Researcher: Which surface of the target does this antibody cover?

Modeller: A largely helical face and its flanking loops, where hydrophobic side chains lie among serines and charged residues. The target is the molybdopterin synthase sulfur carrier subunit from Candidatus Lokiarchaeota. Every structure and binding outcome here is computed, and none comes from an assay.

Researcher: The target sequence is: MLKDFNVINIKTSFLSLLADIVGKEEISLSFDSPLTIREILVLLSSMIGRNFEENIFSSMGTLNKYIILGINGKDIRRFDGLDSIIKDGDEISFLPAIAGG

The starting antibody Fv is: VH: QVQLVQSGAEVKKPGASVKVSCKAFGYTSPAYGIHWVRQAPGQGLEWVGWIWMGVNYANYAQKFQGRVTMTRDTSISTAYMELSRLRSDDTAVYYCARAEIMRYRLDIWGQGTMVTVSS VL: DIQMTQSPSSVSASVGDRVTIACRASESIRPFLNWYQQRPGKAPQLLIYAASNLASGVPSRFSGSGSGTDFTLTINSLQPEDFATYYCQQFSYSSSTFGGGTKLEIK

This is the structural model for those sequences.
Amino acid sequence: MLKDFNVINIKTSFLSLLADIVGKEEISLSFDSPLTIREILVLLSSMIGRNFEENIFSSMGTLNKYIILGINGKDIRRFDGLDSIIKDGDEISFLPAIAGG
Amino acid sequence: QVQLVQSGAEVKKPGASVKVSCKAFGYTSPAYGIHWVRQAPGQGLEWVGWIWMGVNYANYAQKFQGRVTMTRDTSISTAYMELSRLRSDDTAVYYCARAEIMRYRLDIWGQGTMVTVSS
Amino acid sequence: DIQMTQSPSSVSASVGDRVTIACRASESIRPFLNWYQQRPGKAPQLLIYAASNLASGVPSRFSGSGSGTDFTLTINSLQPEDFATYYCQQFSYSSSTFGGGTKLEIK
Repeated sequence: MLKDFNVINIKTSFLSLLADIVGKEEISLSFDSPLTIREILVLLSSMIGRNFEENIFSSMGTLNKYIILGINGKDIRRFDGLDSIIKDGDEISFLPAIAGG
Repeated sequence: QVQLVQSGAEVKKPGASVKVSCKAFGYTSPAYGIHWVRQAPGQGLEWVGWIWMGVNYANYAQKFQGRVTMTRDTSISTAYMELSRLRSDDTAVYYCARAEIMRYRLDIWGQGTMVTVSS
Repeated sequence: DIQMTQSPSSVSASVGDRVTIACRASESIRPFLNWYQQRPGKAPQLLIYAASNLASGVPSRFSGSGSGTDFTLTINSLQPEDFATYYCQQFSYSSSTFGGGTKLEIK
């Protein structure tokens, strides 16, 4: 049987205070189909824990305004935001927008 | 009207397994998870875990790791929870409930499935 | 995992009374804190989400407040249909936790 897709491998990286919350600077993820940033965030929240989840999401379930997400060094707002599709080899960056929180 | 309909009551012996189904009706959005919550007679609510309907991913409460498996069949909008190596203190009503992804609440609940574990 | 402690475990009240139910988290949480109502023999129903927002169709006599570790549910002017058990929930994709419940009984 010929597969229509490949295993997708990505790297997520966490900078500054977010690395402390996650307990690592990087997490590698593998999955069988393309996922959106939104889907990656929910997956990471379930894997990492409540402290990550609460720092990434606002109380209304939107992205916390103090978090910048990048795909390969570019802010997701240059793409489709949380609906941006992640491809094999992509790196997702998590940065706090305002230091000293 | 959106609703969740669960499979019927089950009576099991200790050591057996049970598989409860939860079928969703009236949905237009695929971006949701099914959470499983149980309630022993006269007791409170206890979260068992959740399964993501649109992505092959499930996560379980630590208490149930190794004994619970959650699966889904998206073609019939149905989630399943299987609990193995049953014991008498697994006797409970098992609810399924929906949370839309990034909507941090269980806004729709199934009617519950009574699982009785007795010798 | 986070622990959610509800108090009181039960309360007797009369129609027209004001009742306050407390929910305390073992550590500070974001307001991903929900309240549910469960009538005898029925499934729970969402009452309040994100600490203070009424779910659709919920009467304005219900209100929620709180942040950090301390959250409250208030019912103003109790009605006969409000006699039920109330649960708080800390919602998380990694681990959700419910409080032990507060049974509200007619006096």

Modeller: Numbering runs sequentially along each chain. Antibody residues are marked VH or VL, and unmarked residues belong to the target. Each trial is compared with the parent sequence, meaning the best design so far.

Researcher: The first trial is VL serine 92 to threonine, in CDR-L3. What happens?

Modeller: The serine hydrogen bonds to Glu53. Predicted affinity is about the same, so serine stays. Threonine rests against Arg50 instead, while VL Ser94 loses its hydrogen bond to the Arg50 backbone. These changes may offset each other.

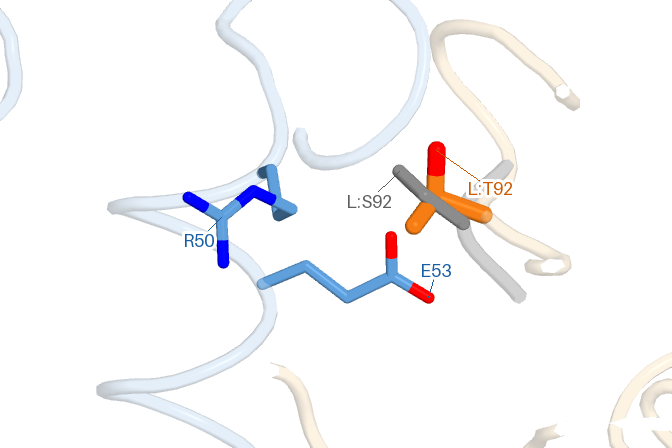
VL serine 92 to threonine, with the old side chain in gray, the new one in orange, and target Arg50 and Glu53 in blue. Here and below, any dashes link polar atoms that lie close in one sampled model; some don't hold up in repeat predictions, and the text doesn't count them.

Researcher: And next door, VL tyrosine 93 to alanine?

Modeller: The tyrosine lies against Val42, Ser46 and Glu53, and its backbone hydrogen bonds to the latter two. The result is a predicted loss. The variant cannot be placed reliably on the target, but a methyl group probably leaves much of the ring's space unfilled.

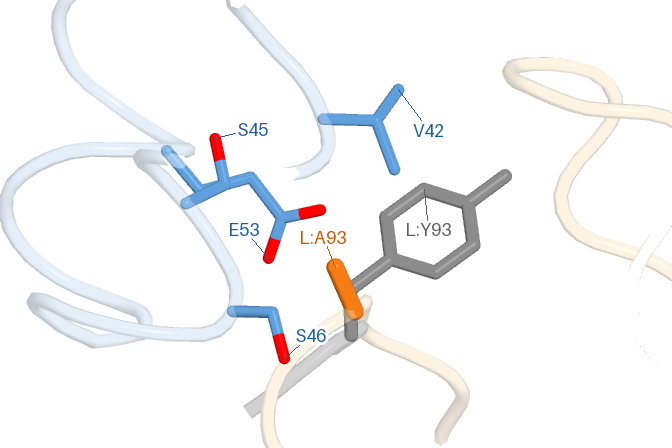
VL tyrosine 93 to alanine, with target Val42, Ser46 and Glu53.

Researcher: What about VH glycine 54 to lysine, in CDR-H2?

Modeller: The glycine has no consistent contact with the target. Predicted affinity is higher, and this variant becomes the parent sequence. Lysine forms a salt bridge with Glu39, packs against it and Leu35, and hydrogen bonds through its backbone to Ser33. A long hydrocarbon stem with a positive tip plausibly suits a leucine beside an acid, outweighing the packing lost between VH Tyr104 and Glu53 and between VL Phe32 and Ser59.

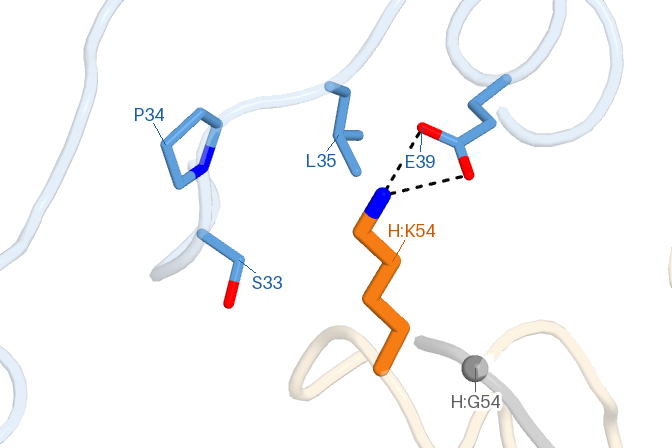
VH glycine 54 to lysine, with target Ser33, Leu35 and Glu39.

Researcher: How does VH isoleucine 101 to valine fare, in CDR-H3?

Modeller: The isoleucine sits against Val42. Predicted affinity hardly moves, so the parent sequence stands. Valine still reaches Val42, although VH Trp52 no longer does. Isoleucine's extra carbon seems to add little.

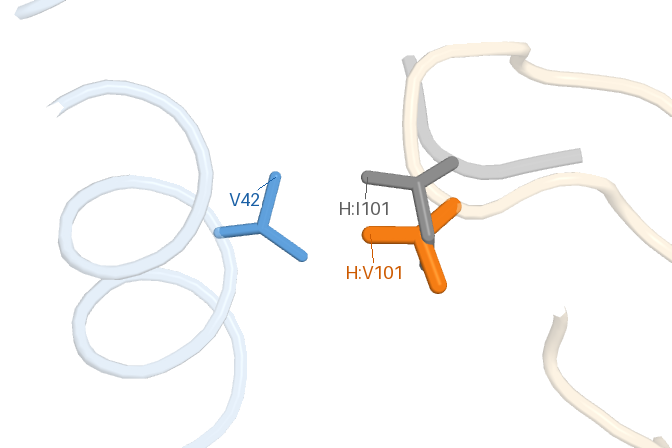
VH isoleucine 101 to valine, with target Val42.

Researcher: Back in CDR-H2, what of VH asparagine 56 to aspartate?

Modeller: The asparagine only grazes Asp32. The prediction is essentially unchanged, and the mutation is dropped. Aspartate is just as peripheral, which may be why putting two acids near each other costs so little.

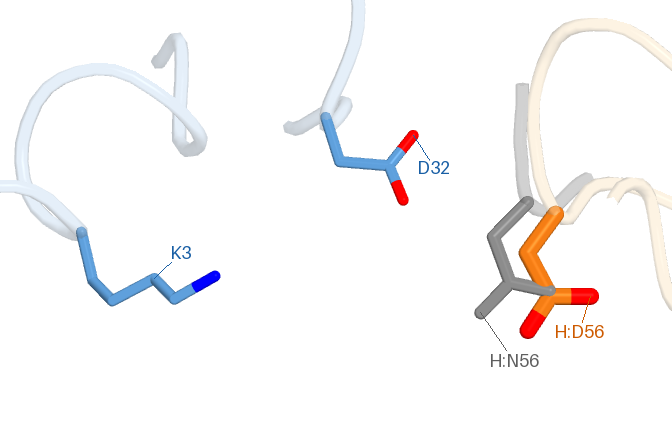
VH asparagine 56 to aspartate, with target Lys3 and Asp32.

Researcher: And its neighbor, VH valine 55 to asparagine?

Modeller: The valine nestles against Phe31 and Leu35. Predicted affinity is lower. Asparagine merely brushes those two, along with Asp32 and Ser33. VH Trp52 trades Val42 for Leu35, and VH Tyr104 regains its packing against Glu53. The likely problem is that a polar amide is a poor partner for a hydrophobic patch.

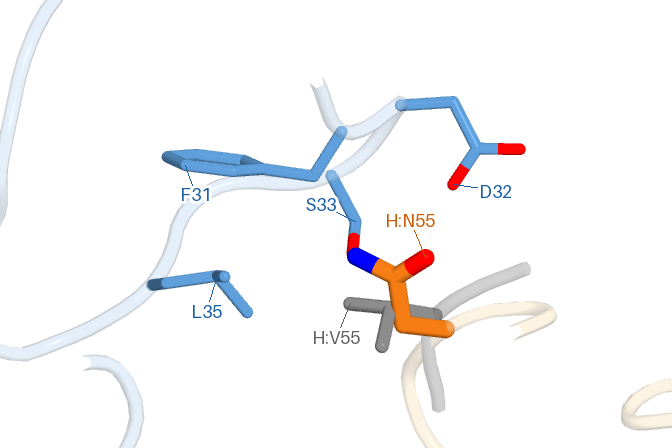
VH valine 55 to asparagine, with target Phe31, Asp32, Ser33 and Leu35.

Researcher: In CDR-L1, what does VL isoleucine 29 to histidine do?

Modeller: The isoleucine makes only glancing contact with Arg50 and Glu54. There is no clear predicted gain or loss, so it stays. Histidine packs against Glu54 and hydrogen bonds to it, but the backbone of VL Ser28 loses its bond to Arg50, possibly an even trade.

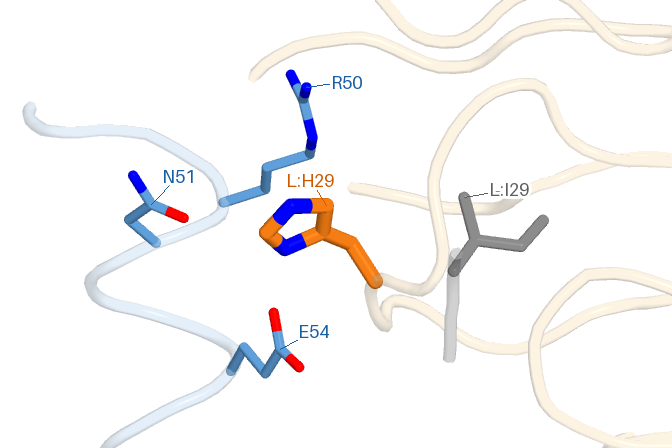
VL isoleucine 29 to histidine, with target Arg50 and Glu54.

Researcher: What about VH asparagine 56 to tyrosine?

Modeller: Again the asparagine is at the fringe, near Asp32. Predicted affinity stays level, and the parent sequence is kept. The tyrosine bonds to Asp32 through its backbone, while VH Met102 loses contact with Gly61. With both an acid and an aromatic tolerated, this side chain seems to matter little.

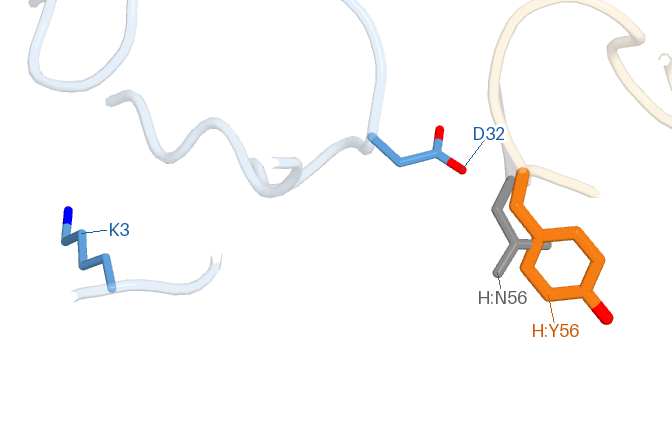
VH asparagine 56 to tyrosine, with target Lys3 and Asp32.

Researcher: And VL arginine 30 to glutamine, in CDR-L1?

Modeller: The arginine hydrogen bonds to the backbones of Glu54, Phe57 and Ser58, and leans on Glu54 and Ser58. Predicted affinity is similar, so arginine remains. Glutamine keeps only the Glu54 contacts, while VL Phe32 regains Ser59 and VL Ser28 loses its bond to Arg50. Arginine's extra bonds may be worth little because water can satisfy the same groups.

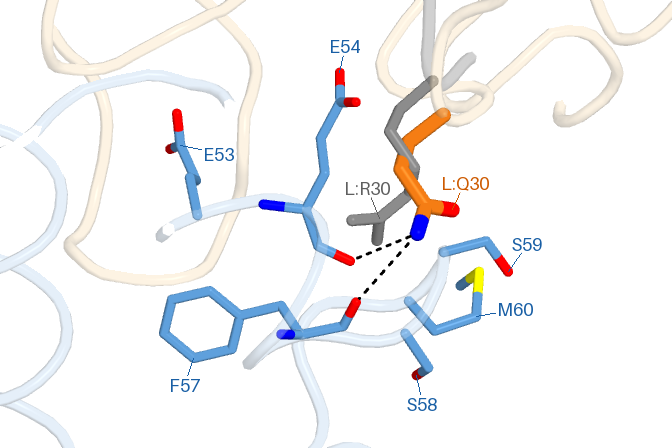
VL arginine 30 to glutamine, with target Glu54, Phe57, Ser58 and Ser59.

Researcher: What follows from VH methionine 102 to tyrosine, in CDR-H3?

Modeller: The methionine touches Arg38, Val42, Phe57 and Gly61. The mutation is predicted to be neutral and is not carried forward. Tyrosine lies against Arg38 and Glu39, and VH Trp52 loses Val42. Methionine's particular contacts appear replaceable.

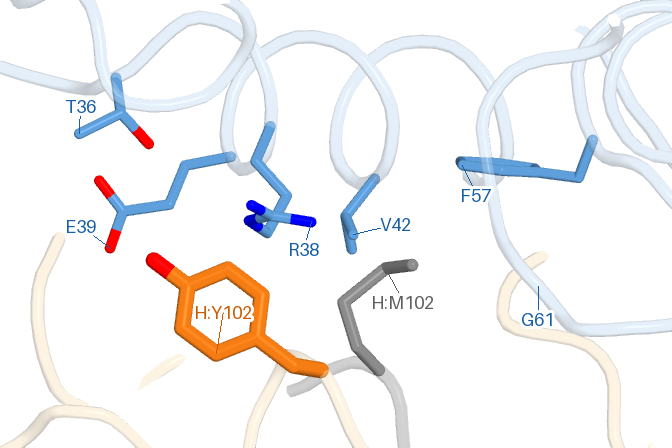
VH methionine 102 to tyrosine, with target Arg38, Glu39, Val42, Phe57 and Gly61.

Researcher: What happens with VH tryptophan 52 to arginine, in CDR-H2?

Modeller: The tryptophan lies across Glu39, Val42 and Leu43. Predicted affinity is much lower, with no trustworthy placement on the target. Arginine could in principle pair with Glu39, but this partly hydrophobic spot appears to need an uncharged ring.

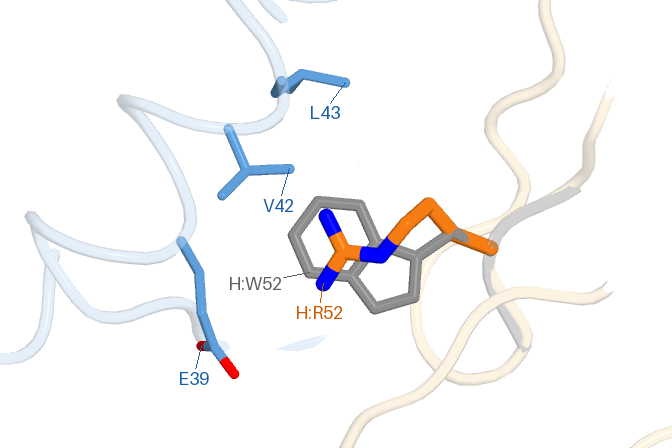
VH tryptophan 52 to arginine, laid onto the earlier design's pose, with target Glu39, Val42 and Leu43.

Researcher: And VH isoleucine 101 to leucine?

Modeller: Isoleucine's partner is still Val42. Predicted affinity shows no real change, so the parent sequence holds. Leucine reaches both Val42 and Glu39, and VL Phe32 picks up Ser59. However, VH Trp52 loses Val42, and the backbone bonds from VH Lys54 to Ser33 and VL Ser28 to Arg50 disappear. All three branched hydrophobic residues seem adequate here.

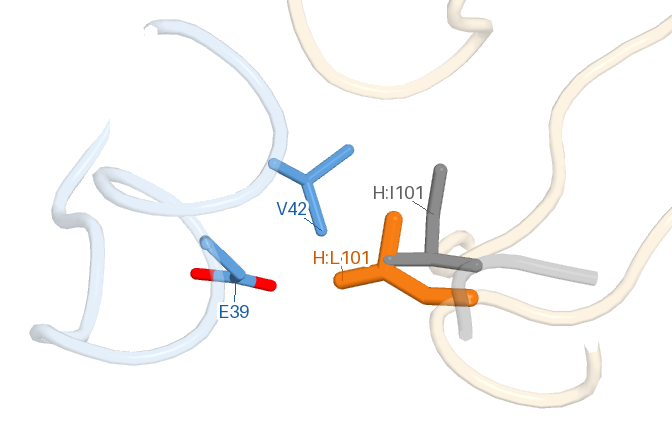
VH isoleucine 101 to leucine, with target Glu39 and Val42.

Researcher: What about VH methionine 102 to glycine?

Modeller: The methionine spans Arg38, Val42, Phe57 and Gly61. Removing its side chain brings a predicted gain, and glycine joins VH Lys54 in the parent sequence. Glycine scarcely reaches Val42, but new packing appears between VH Trp52 and Leu35, VH Ile101 and Glu39, and VH Tyr104 and Glu53. VH Trp52 loses Val42, and the backbone bonds to Ser33 and Arg50 go. Since bulky tyrosine gives no benefit, the extra room or flexibility may let neighboring residues settle better.

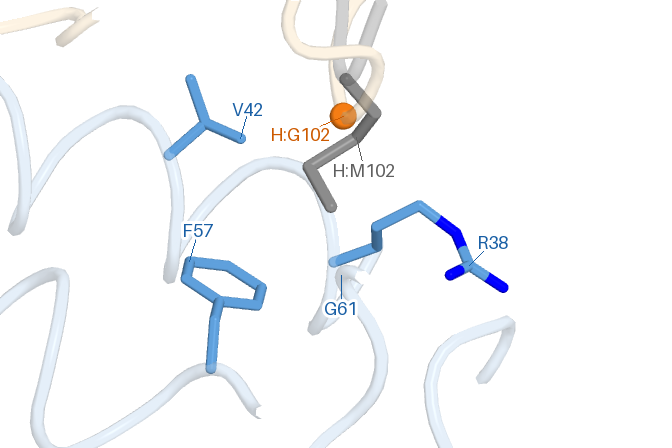
VH methionine 102 to glycine, with target Arg38, Val42, Phe57 and Gly61.

Researcher: How does VH tryptophan 52 to phenylalanine compare?

Modeller: The tryptophan now rests on Leu35, Glu39 and Leu43. Predicted affinity is higher, and the mutation enters the parent sequence. Phenylalanine touches the same residues, so the contacts do not explain the difference. A smaller aromatic ring may simply fit more easily.

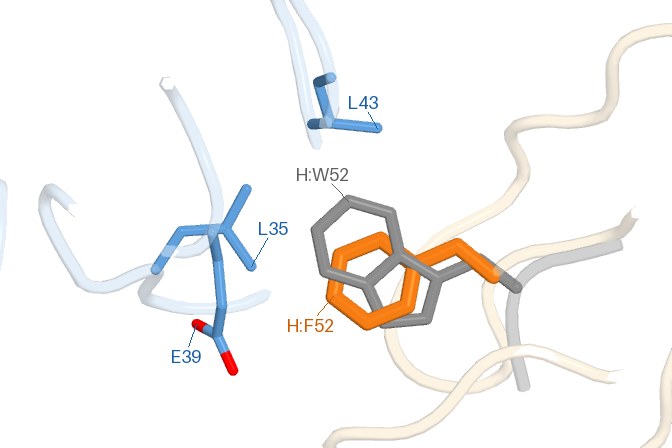
VH tryptophan 52 to phenylalanine, with target Leu35, Glu39 and Leu43.

Researcher: And VL serine 92 to arginine?

Modeller: The serine still hydrogen bonds to Glu53. Predicted affinity is far lower, and no dependable bound arrangement emerges. Since threonine is tolerated, arginine may be too long for the space, or its charge may be repelled by Arg50.

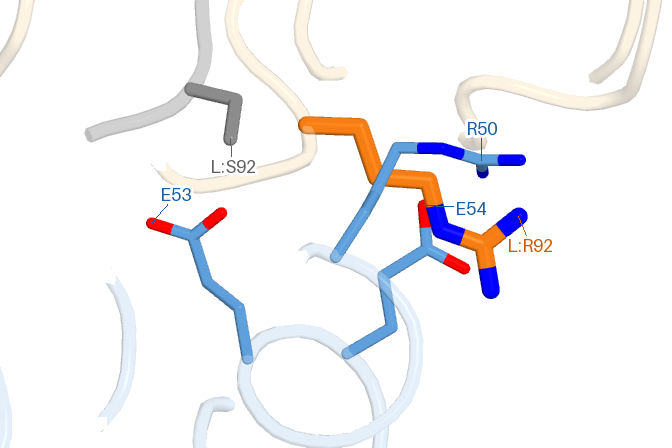
VL serine 92 to arginine, laid onto the earlier design's pose, with target Arg50, Glu53 and Glu54.

Researcher: What of VL tyrosine 93 to glutamine?

Modeller: The tyrosine covers Val42 and Ser46, with backbone hydrogen bonds to Ser46 and Glu53. There is a large predicted loss, and the complex is too uncertain to assign contacts. Neither alanine nor glutamine replaces the tyrosine, which suggests its broad ring matters.

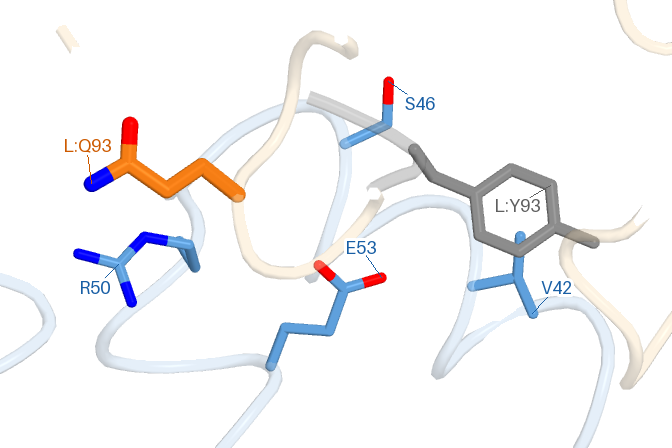
VL tyrosine 93 to glutamine, laid onto the earlier design's pose, with target Val42, Ser46 and Glu53.

Researcher: Which design is best overall?

Modeller: The one combining VH glycine 54 to lysine, VH methionine 102 to glycine and VH tryptophan 52 to phenylalanine. Its predicted affinity is far higher than the starting design's, and its interface is modelled with confidence. Its sequence is: VH: QVQLVQSGAEVKKPGASVKVSCKAFGYTSPAYGIHWVRQAPGQGLEWVGWIFMKVNYANYAQKFQGRVTMTRDTSISTAYMELSRLRSDDTAVYYCARAEIGRYRLDIWGQGTMVTVSS VL: DIQMTQSPSSVSASVGDRVTIACRASESIRPFLNWYQQRPGKAPQLLIYAASNLASGVPSRFSGSGSGTDFTLTINSLQPEDFATYYCQQFSYSSSTFGGGTKLEIK

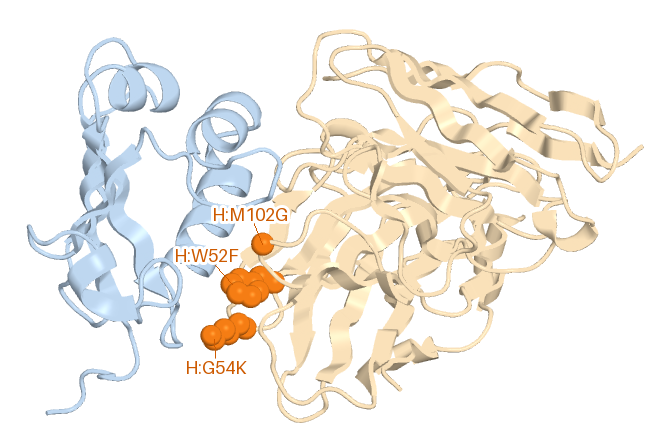
The final complex, with the target in pale blue, the binder in pale orange and the side chains that differ from the start as orange spheres.

Researcher: So what does this target want from a binder?

Modeller: The predictions favor hydrophobic cover over Phe31, Leu35, Val42 and Leu43: a compact aromatic at VH 52, valine at VH 55, a branched nonpolar residue at VH 101 and tyrosine at VL 93. They also favor lysine at VH 54, facing Glu39, and glycine at VH 102. Polar contacts complete the modelled interface, with VH Trp50, VH Tyr57 and VH Asn59 bonding to Ser46, VH Tyr104 and VL Ser92 bonding to Glu53, and VL Glu27 pairing with Arg50. VH 56, VL 29 and VL 30 look tolerant. The predictions argue against arginine at VH 52 or VL 92, even with acids nearby, against a polar amide at VH 55, and against removing the ring at VL 93.